# Fitting a nanobody to an AsnC family protein

How does a binder cover a surface that is partly oily and partly polar? This site on an AsnC family protein from Paracoccus mixes nonpolar side chains with charged groups and exposed backbone. Burying the oily parts is generally favorable, but polar atoms that lose their water need new partners.

The target, possibly one domain of the protein: MRPVFVQFRCVPGQTYAVADAIYEREIVSELYSTSGDYDLMAKVYIPEDEDVGHYLSENLFGIDGIMRTLTTMTFKAF

The starting nanobody: QVQLQESGGGLVQAGGSLRLSCAASGSISSVLNMDWDRQAPGKQRELVATIFGSGGTYYADSVKGRFTISRDNAKNTVYLQMNSLKPEDTAVYYCNANIILDDFSSREYWGQGTQVTVSS

Predicted structure:
Amino acid sequence: MRPVFVQFRCVPGQTYAVADAIYEREIVSELYSTSGDYDLMAKVYIPEDEDVGHYLSENLFGIDGIMRTLTTMTFKAF
Amino acid sequence: QVQLQESGGGLVQAGGSLRLSCAASGSISSVLNMDWDRQAPGKQRELVATIFGSGGTYYADSVKGRFTISRDNAKNTVYLQMNSLKPEDTAVYYCNANIILDDFSSREYWGQGTQVTVSS
């Protein structure tokens, strides 16, 4: 399993509702509210036998209230 | 590579109605959402309504009950039905689409805007 970091920009006033929906999908290891251009940051472990795009789309990108996403792939842990 | 074209703006009396259209063309892989935003003179752009890939919707408080966003998937077109228009609704209305790219991040695409003017 390797981690992927996903940031979310939410519709105004909906950040905590989106966070609850993300958390309920039970795929995030960590979820934070953040400052800056995005409202939320999630750490997601992708199963080795899963396509990253399919996994994220099936579990996260269908959640209402998400306006923008930024996905950061990882290669090596130190 | 994604192009958005708004239409349907114009001049209307207070209490009247208009229907805006936004036709999307080009390479569309996966749509996160499509929005209508507006910008009145001297003001910041504000989100008016959103329709998500699920068909779920969001409305700004200032337009709830008066505006309806909808989508025709066969035509790749999003609509904004604006009823009970007020002078405060006067603005340039922009169509926006957020598309999931191959790196699984979204990118924003904007139309050129259409003017809506509501006279009192």

Numbering runs sequentially along each chain, with no antibody scheme. Every structure and outcome here is computed, and none is measured in a lab. Each step makes one change to the working design, the best nanobody so far.

## Contacts across the CDR loops

In the model, does L32I tighten or loosen the complex?

Prediction: It loosens it. The binder's L32, in CDR1, rests against target F61, I66 and R68, while isoleucine keeps only F61. Branching nearer the backbone seems to suit this patch less well, and a new salt bridge from binder E108 to target R68 does not make up the difference.

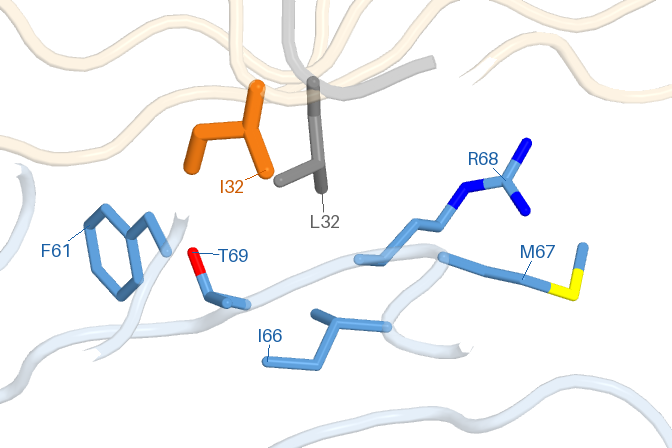
L32I near target F61, I66 and R68, with the old side chain gray, the new one orange and target residues blue. In every panel, a dashed line is a polar contact in that particular model; the description keeps to bonds found in a majority of the models.

Is the S106G variant expected to bind better than the working design?

Prediction: No, far worse. The binder's S106, in CDR3, hydrogen-bonds to target T69, partly backbone to backbone. With glycine, the model cannot place the nanobody reliably. Losing the hydroxyl and loosening the loop could both undermine that pairing.

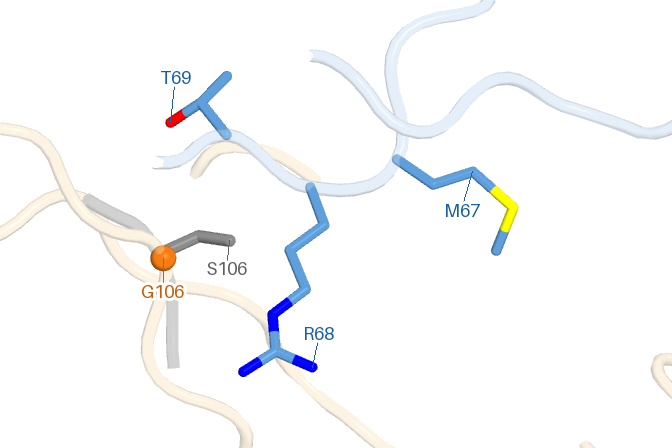
S106G beside target M67, R68 and T69.

Would Y58L count as affinity-maturing in the model?

Prediction: No, it erodes affinity. The binder's Y58, in CDR2, lies against target V11 and P12, but leucine reaches only V11. A broad ring probably covers this target loop better.

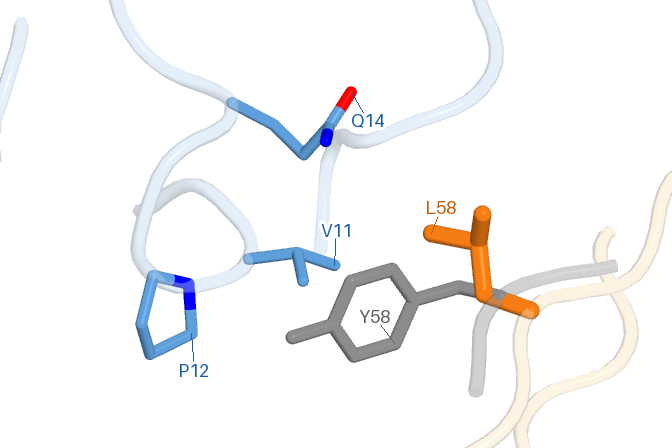
Y58L beside target V11, P12 and Q14.

## Target M67 and the CDR2 face

Would T50A make the binder better?

Prediction: Probably, yes. Threonine and alanine at this CDR2 position both just graze target M67, but with alanine, binder D35 and F52 also close against that methionine. The smaller side chain may let its neighbors approach. T50A joins the working design.

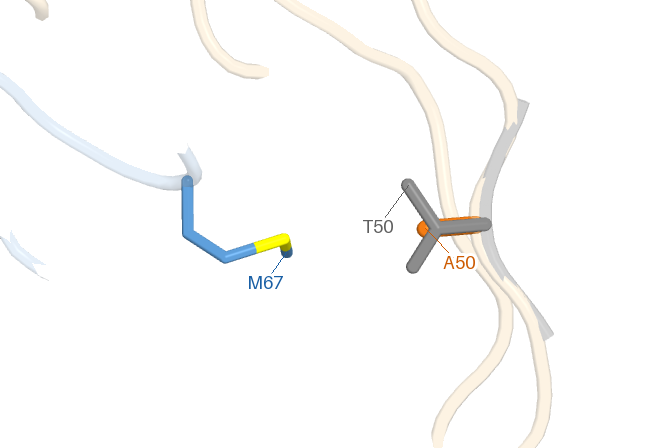
T50A beside target M67.

Is N33V harmful or helpful?

Prediction: Helpful, apparently. The binder's N33, in CDR1, touches target M67 and hydrogen-bonds to the backbone of I66 and M67. Valine gives up those bonds but keeps the packing, while binder N98 now bonds to the M67 backbone. A compact nonpolar group plausibly suits the methionine once another residue satisfies the backbone. N33V is carried forward.

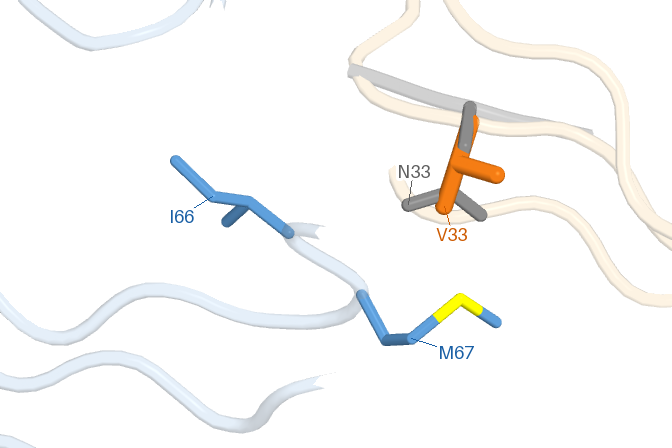
N33V beside target I66 and M67.

Does modelled binding go up, go down or stay flat after G53K?

Prediction: About flat. The binder's G53, in CDR2, has no lasting contact with the target, and lysine only brushes target F61. There seems to be room for a long side chain but little to gain from this one, so glycine stays.

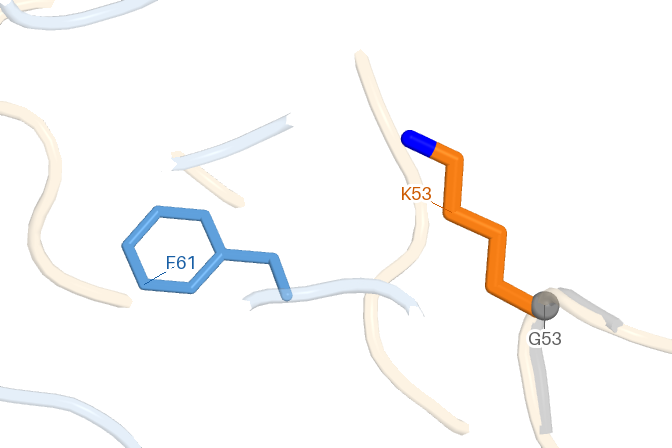
G53K near target F61.

Does Y58E tighten or loosen the modelled complex?

Prediction: It loosens it. In the current working design, Y58 touches target V11 and Q14, and glutamate does the same, so the contacts alone do not explain the loss. Since leucine also falls short, the aromatic surface may be what matters.

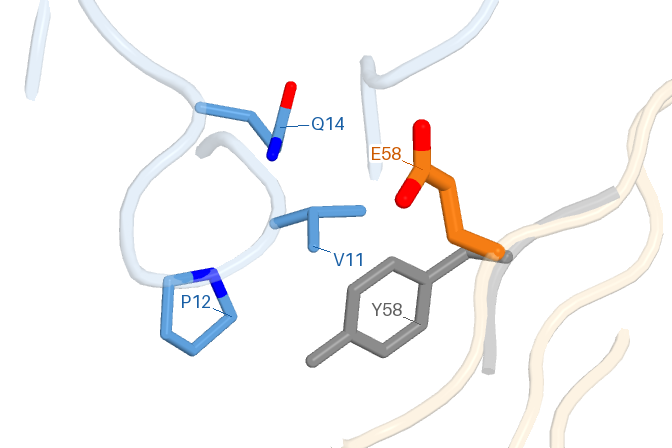
Y58E beside target V11, P12 and Q14.

Is the V33Y variant expected to outdo the working design?

Prediction: No, it binds far worse. The binder's V33 sits against target M67, whereas tyrosine leaves the model without a trustworthy arrangement of the complex. A space that accepts asparagine or valine is probably too tight for the ring.

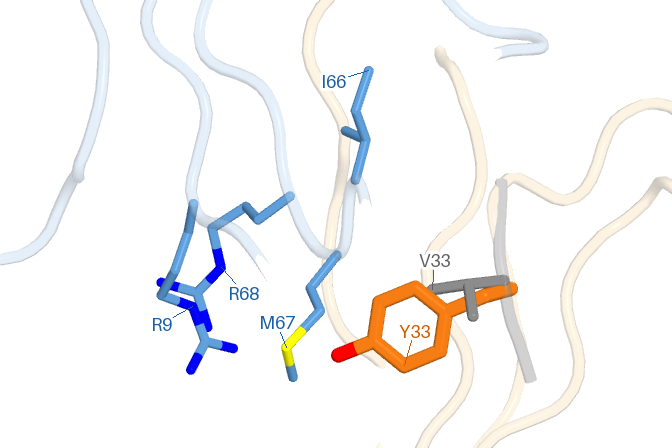
V33Y near target R9, I66, M67 and R68.

## The target's helix and neighboring strand

Would F104M mature the computed affinity?

Prediction: No, affinity stays roughly level. The binder's F104, in CDR3, contacts target V52, G53 and T71, and its backbone bonds to T71. Methionine trades V52 for L56 and F61 and adds a backbone bond to T69. This surface appears to accept either large nonpolar side chain, and phenylalanine remains.

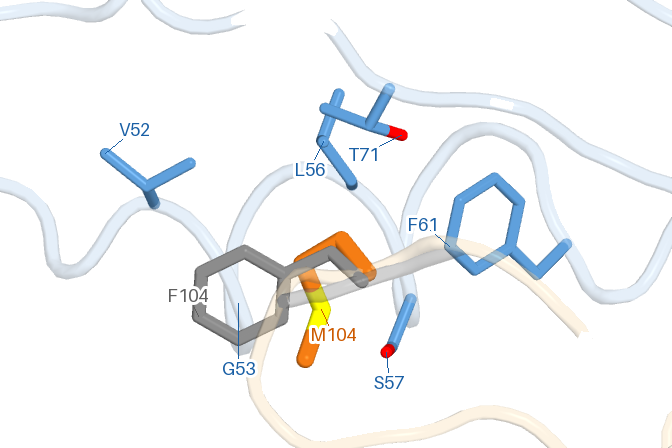
F104M among target V52, G53, L56, F61 and T71.

Would S54Y improve the binder?

Prediction: Probably not; it looks worse. The binder's S54, in CDR2, hydrogen-bonds to target D64. Tyrosine instead bonds to the backbone of target S57 and lies against G62. A short hydroxyl paired with a carboxylate seems worth more than these replacements.

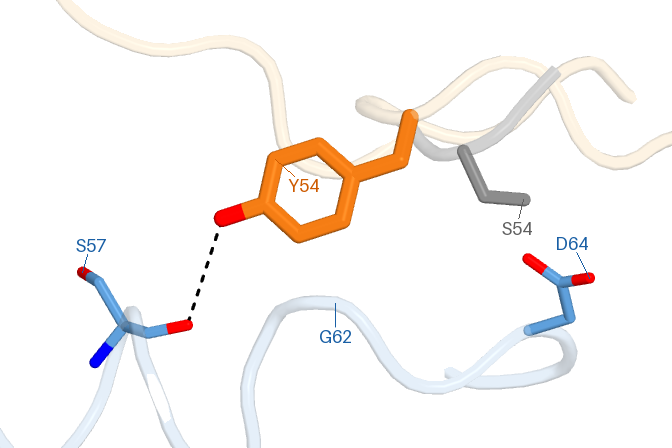
S54Y near target S57, G62 and D64.

Does S30N harm or help?

Prediction: It appears to help greatly. Neither serine nor asparagine at this CDR1 position holds a contact with the target, so the effect is presumably indirect, perhaps through loop shape.

Elsewhere, binder D103 gains a backbone hydrogen bond to target T71, and binder F104 leaves target V52 while gaining V6 and L56. Binder L32 and I100 both release target F61. S30N enters the working design.

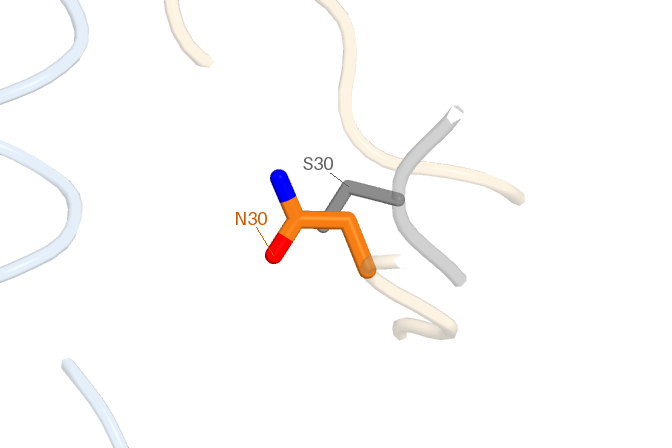
S30N, with no target residue close enough to be drawn.

Is modelled binding up, down or flat after D103E?

Prediction: Sharply down. The binder's D103, in CDR3, bonds through its backbone to target T71. Glutamate loses that bond and brings its negative charge close to target D51, while binder F104 slips off target V6, L56 and S57. Repulsion from the longer acid may displace the loop.

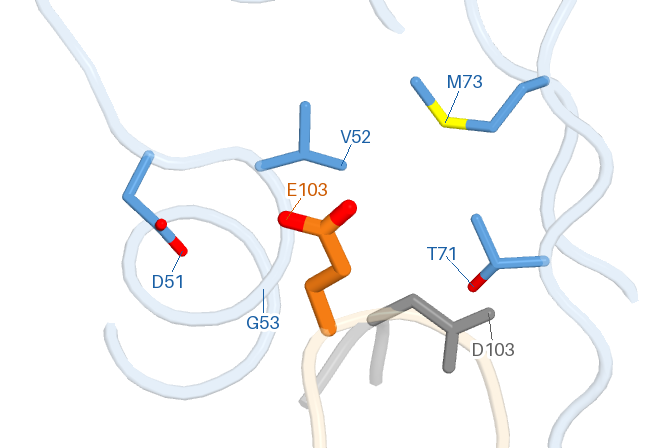
D103E near target D51 and T71.

## The strand at target M67 and R68

In the model, does L32D make the complex tighter or looser?

Prediction: Much looser. The binder's L32 now packs against target I66 and R68, but aspartate scarcely reaches I66. An acid might seem a natural partner for arginine, yet no salt bridge appears. Together with the isoleucine result, this suggests that both leucine's shape and its nonpolar surface count.

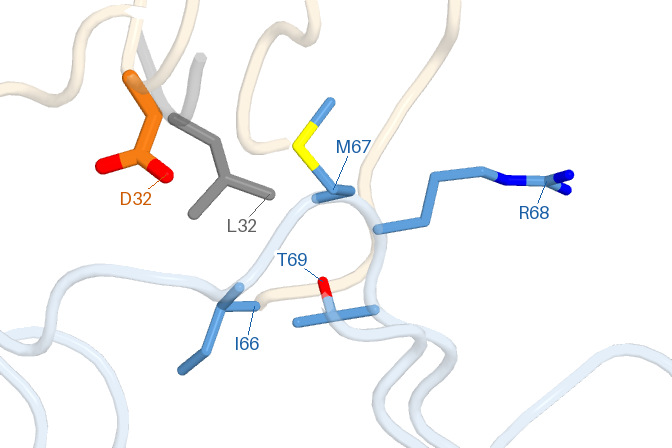
L32D beside target I66, M67 and R68.

Is the V33W variant expected to bind better than the working design?

Prediction: No, far worse. Valine's contact with target M67 gives way to a complex that the model cannot settle on. Tryptophan echoes tyrosine here, supporting the inference that space is limited.

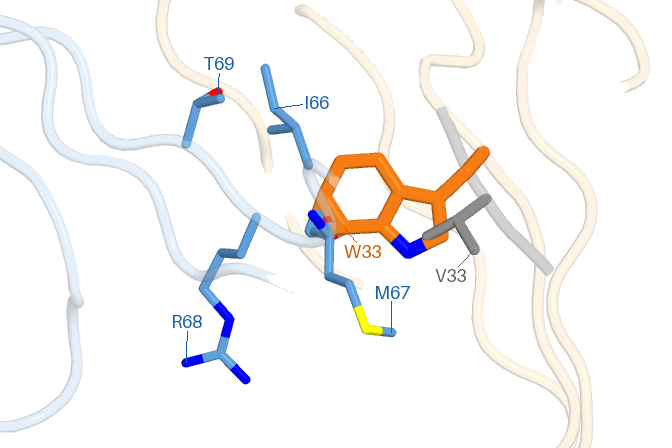
V33W beside target I66, M67, R68 and T69.

Would A50T be an affinity-maturing change in the model?

Prediction: No, it erodes affinity badly. The binder's A50 now nestles against target M67, while the restored threonine only skims it. Binder D35 and F52 lose M67 too, and binder D103 loses its bond to target T71. In both directions, the comparison suggests that a smaller residue permits closer packing.

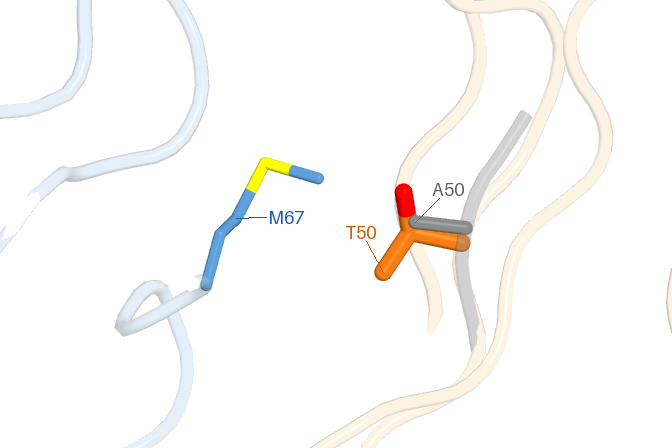
A50T beside target M67.

Would N98K make the binder better?

Prediction: Probably not; it looks far worse. The binder's N98, in CDR3, hydrogen-bonds to the backbone of target M67, whereas lysine only packs against that residue. Binder D103 also loses its bond to target T71, and binder F104 leaves target V6 and S57. The short amide may matter especially because V33 cannot supply a side-chain hydrogen bond.

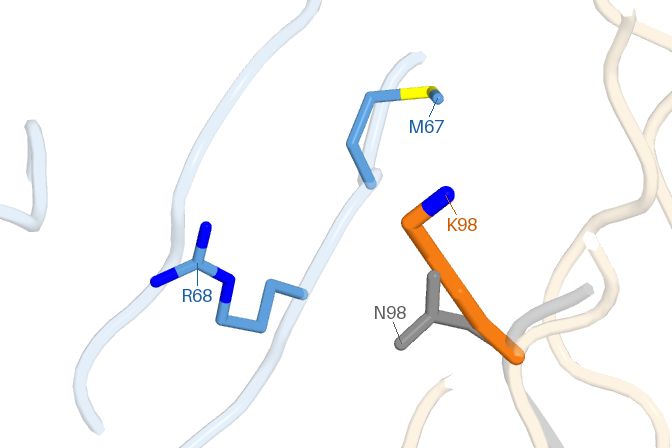
N98K beside target M67 and R68.

## The whole interface

The best design overall carries S30N, N33V and T50A. It is predicted to bind far better than the starting nanobody, and the model is confident of its interface.

Its sequence: QVQLQESGGGLVQAGGSLRLSCAASGSISNVLVMDWDRQAPGKQRELVAAIFGSGGTYYADSVKGRFTISRDNAKNTVYLQMNSLKPEDTAVYYCNANIILDDFSSREYWGQGTQVTVSS

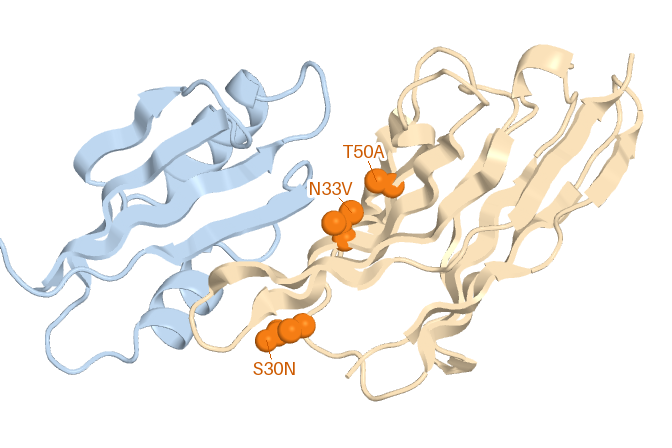
The final complex, with the target pale blue, the binder pale orange and side chains that differ from the start as orange spheres.

What does this target want from a binder?

The predictions favor a close fit around target M67, which is surrounded by binder V33, D35, L47, A50 and F52. Compact nonpolar side chains do best at binder positions 33 and 50, with N98 supplying a hydrogen bond to the methionine's backbone.

Along the same target strand, they favor keeping the hydrogen bonds from binder S106 to T69 and from binder D103 and S105 to T71. Binder F104 covers target V6, L56, S57 and L60, and methionine does about as well at that position in the earlier design where it is tried.

Around this center, the preferred binder residues are leucine at 32 against target I66 and R68, serine at 54 for target D64, and tyrosine at 58 over target V11 and P12. Asparagine at 30 is strongly favored despite making no direct contact.

In the binder, the predictions argue most strongly against large rings at 33, threonine at 50, aspartate at 32, lysine at 98, glycine at 106, and a longer acid at 103 that approaches target D51.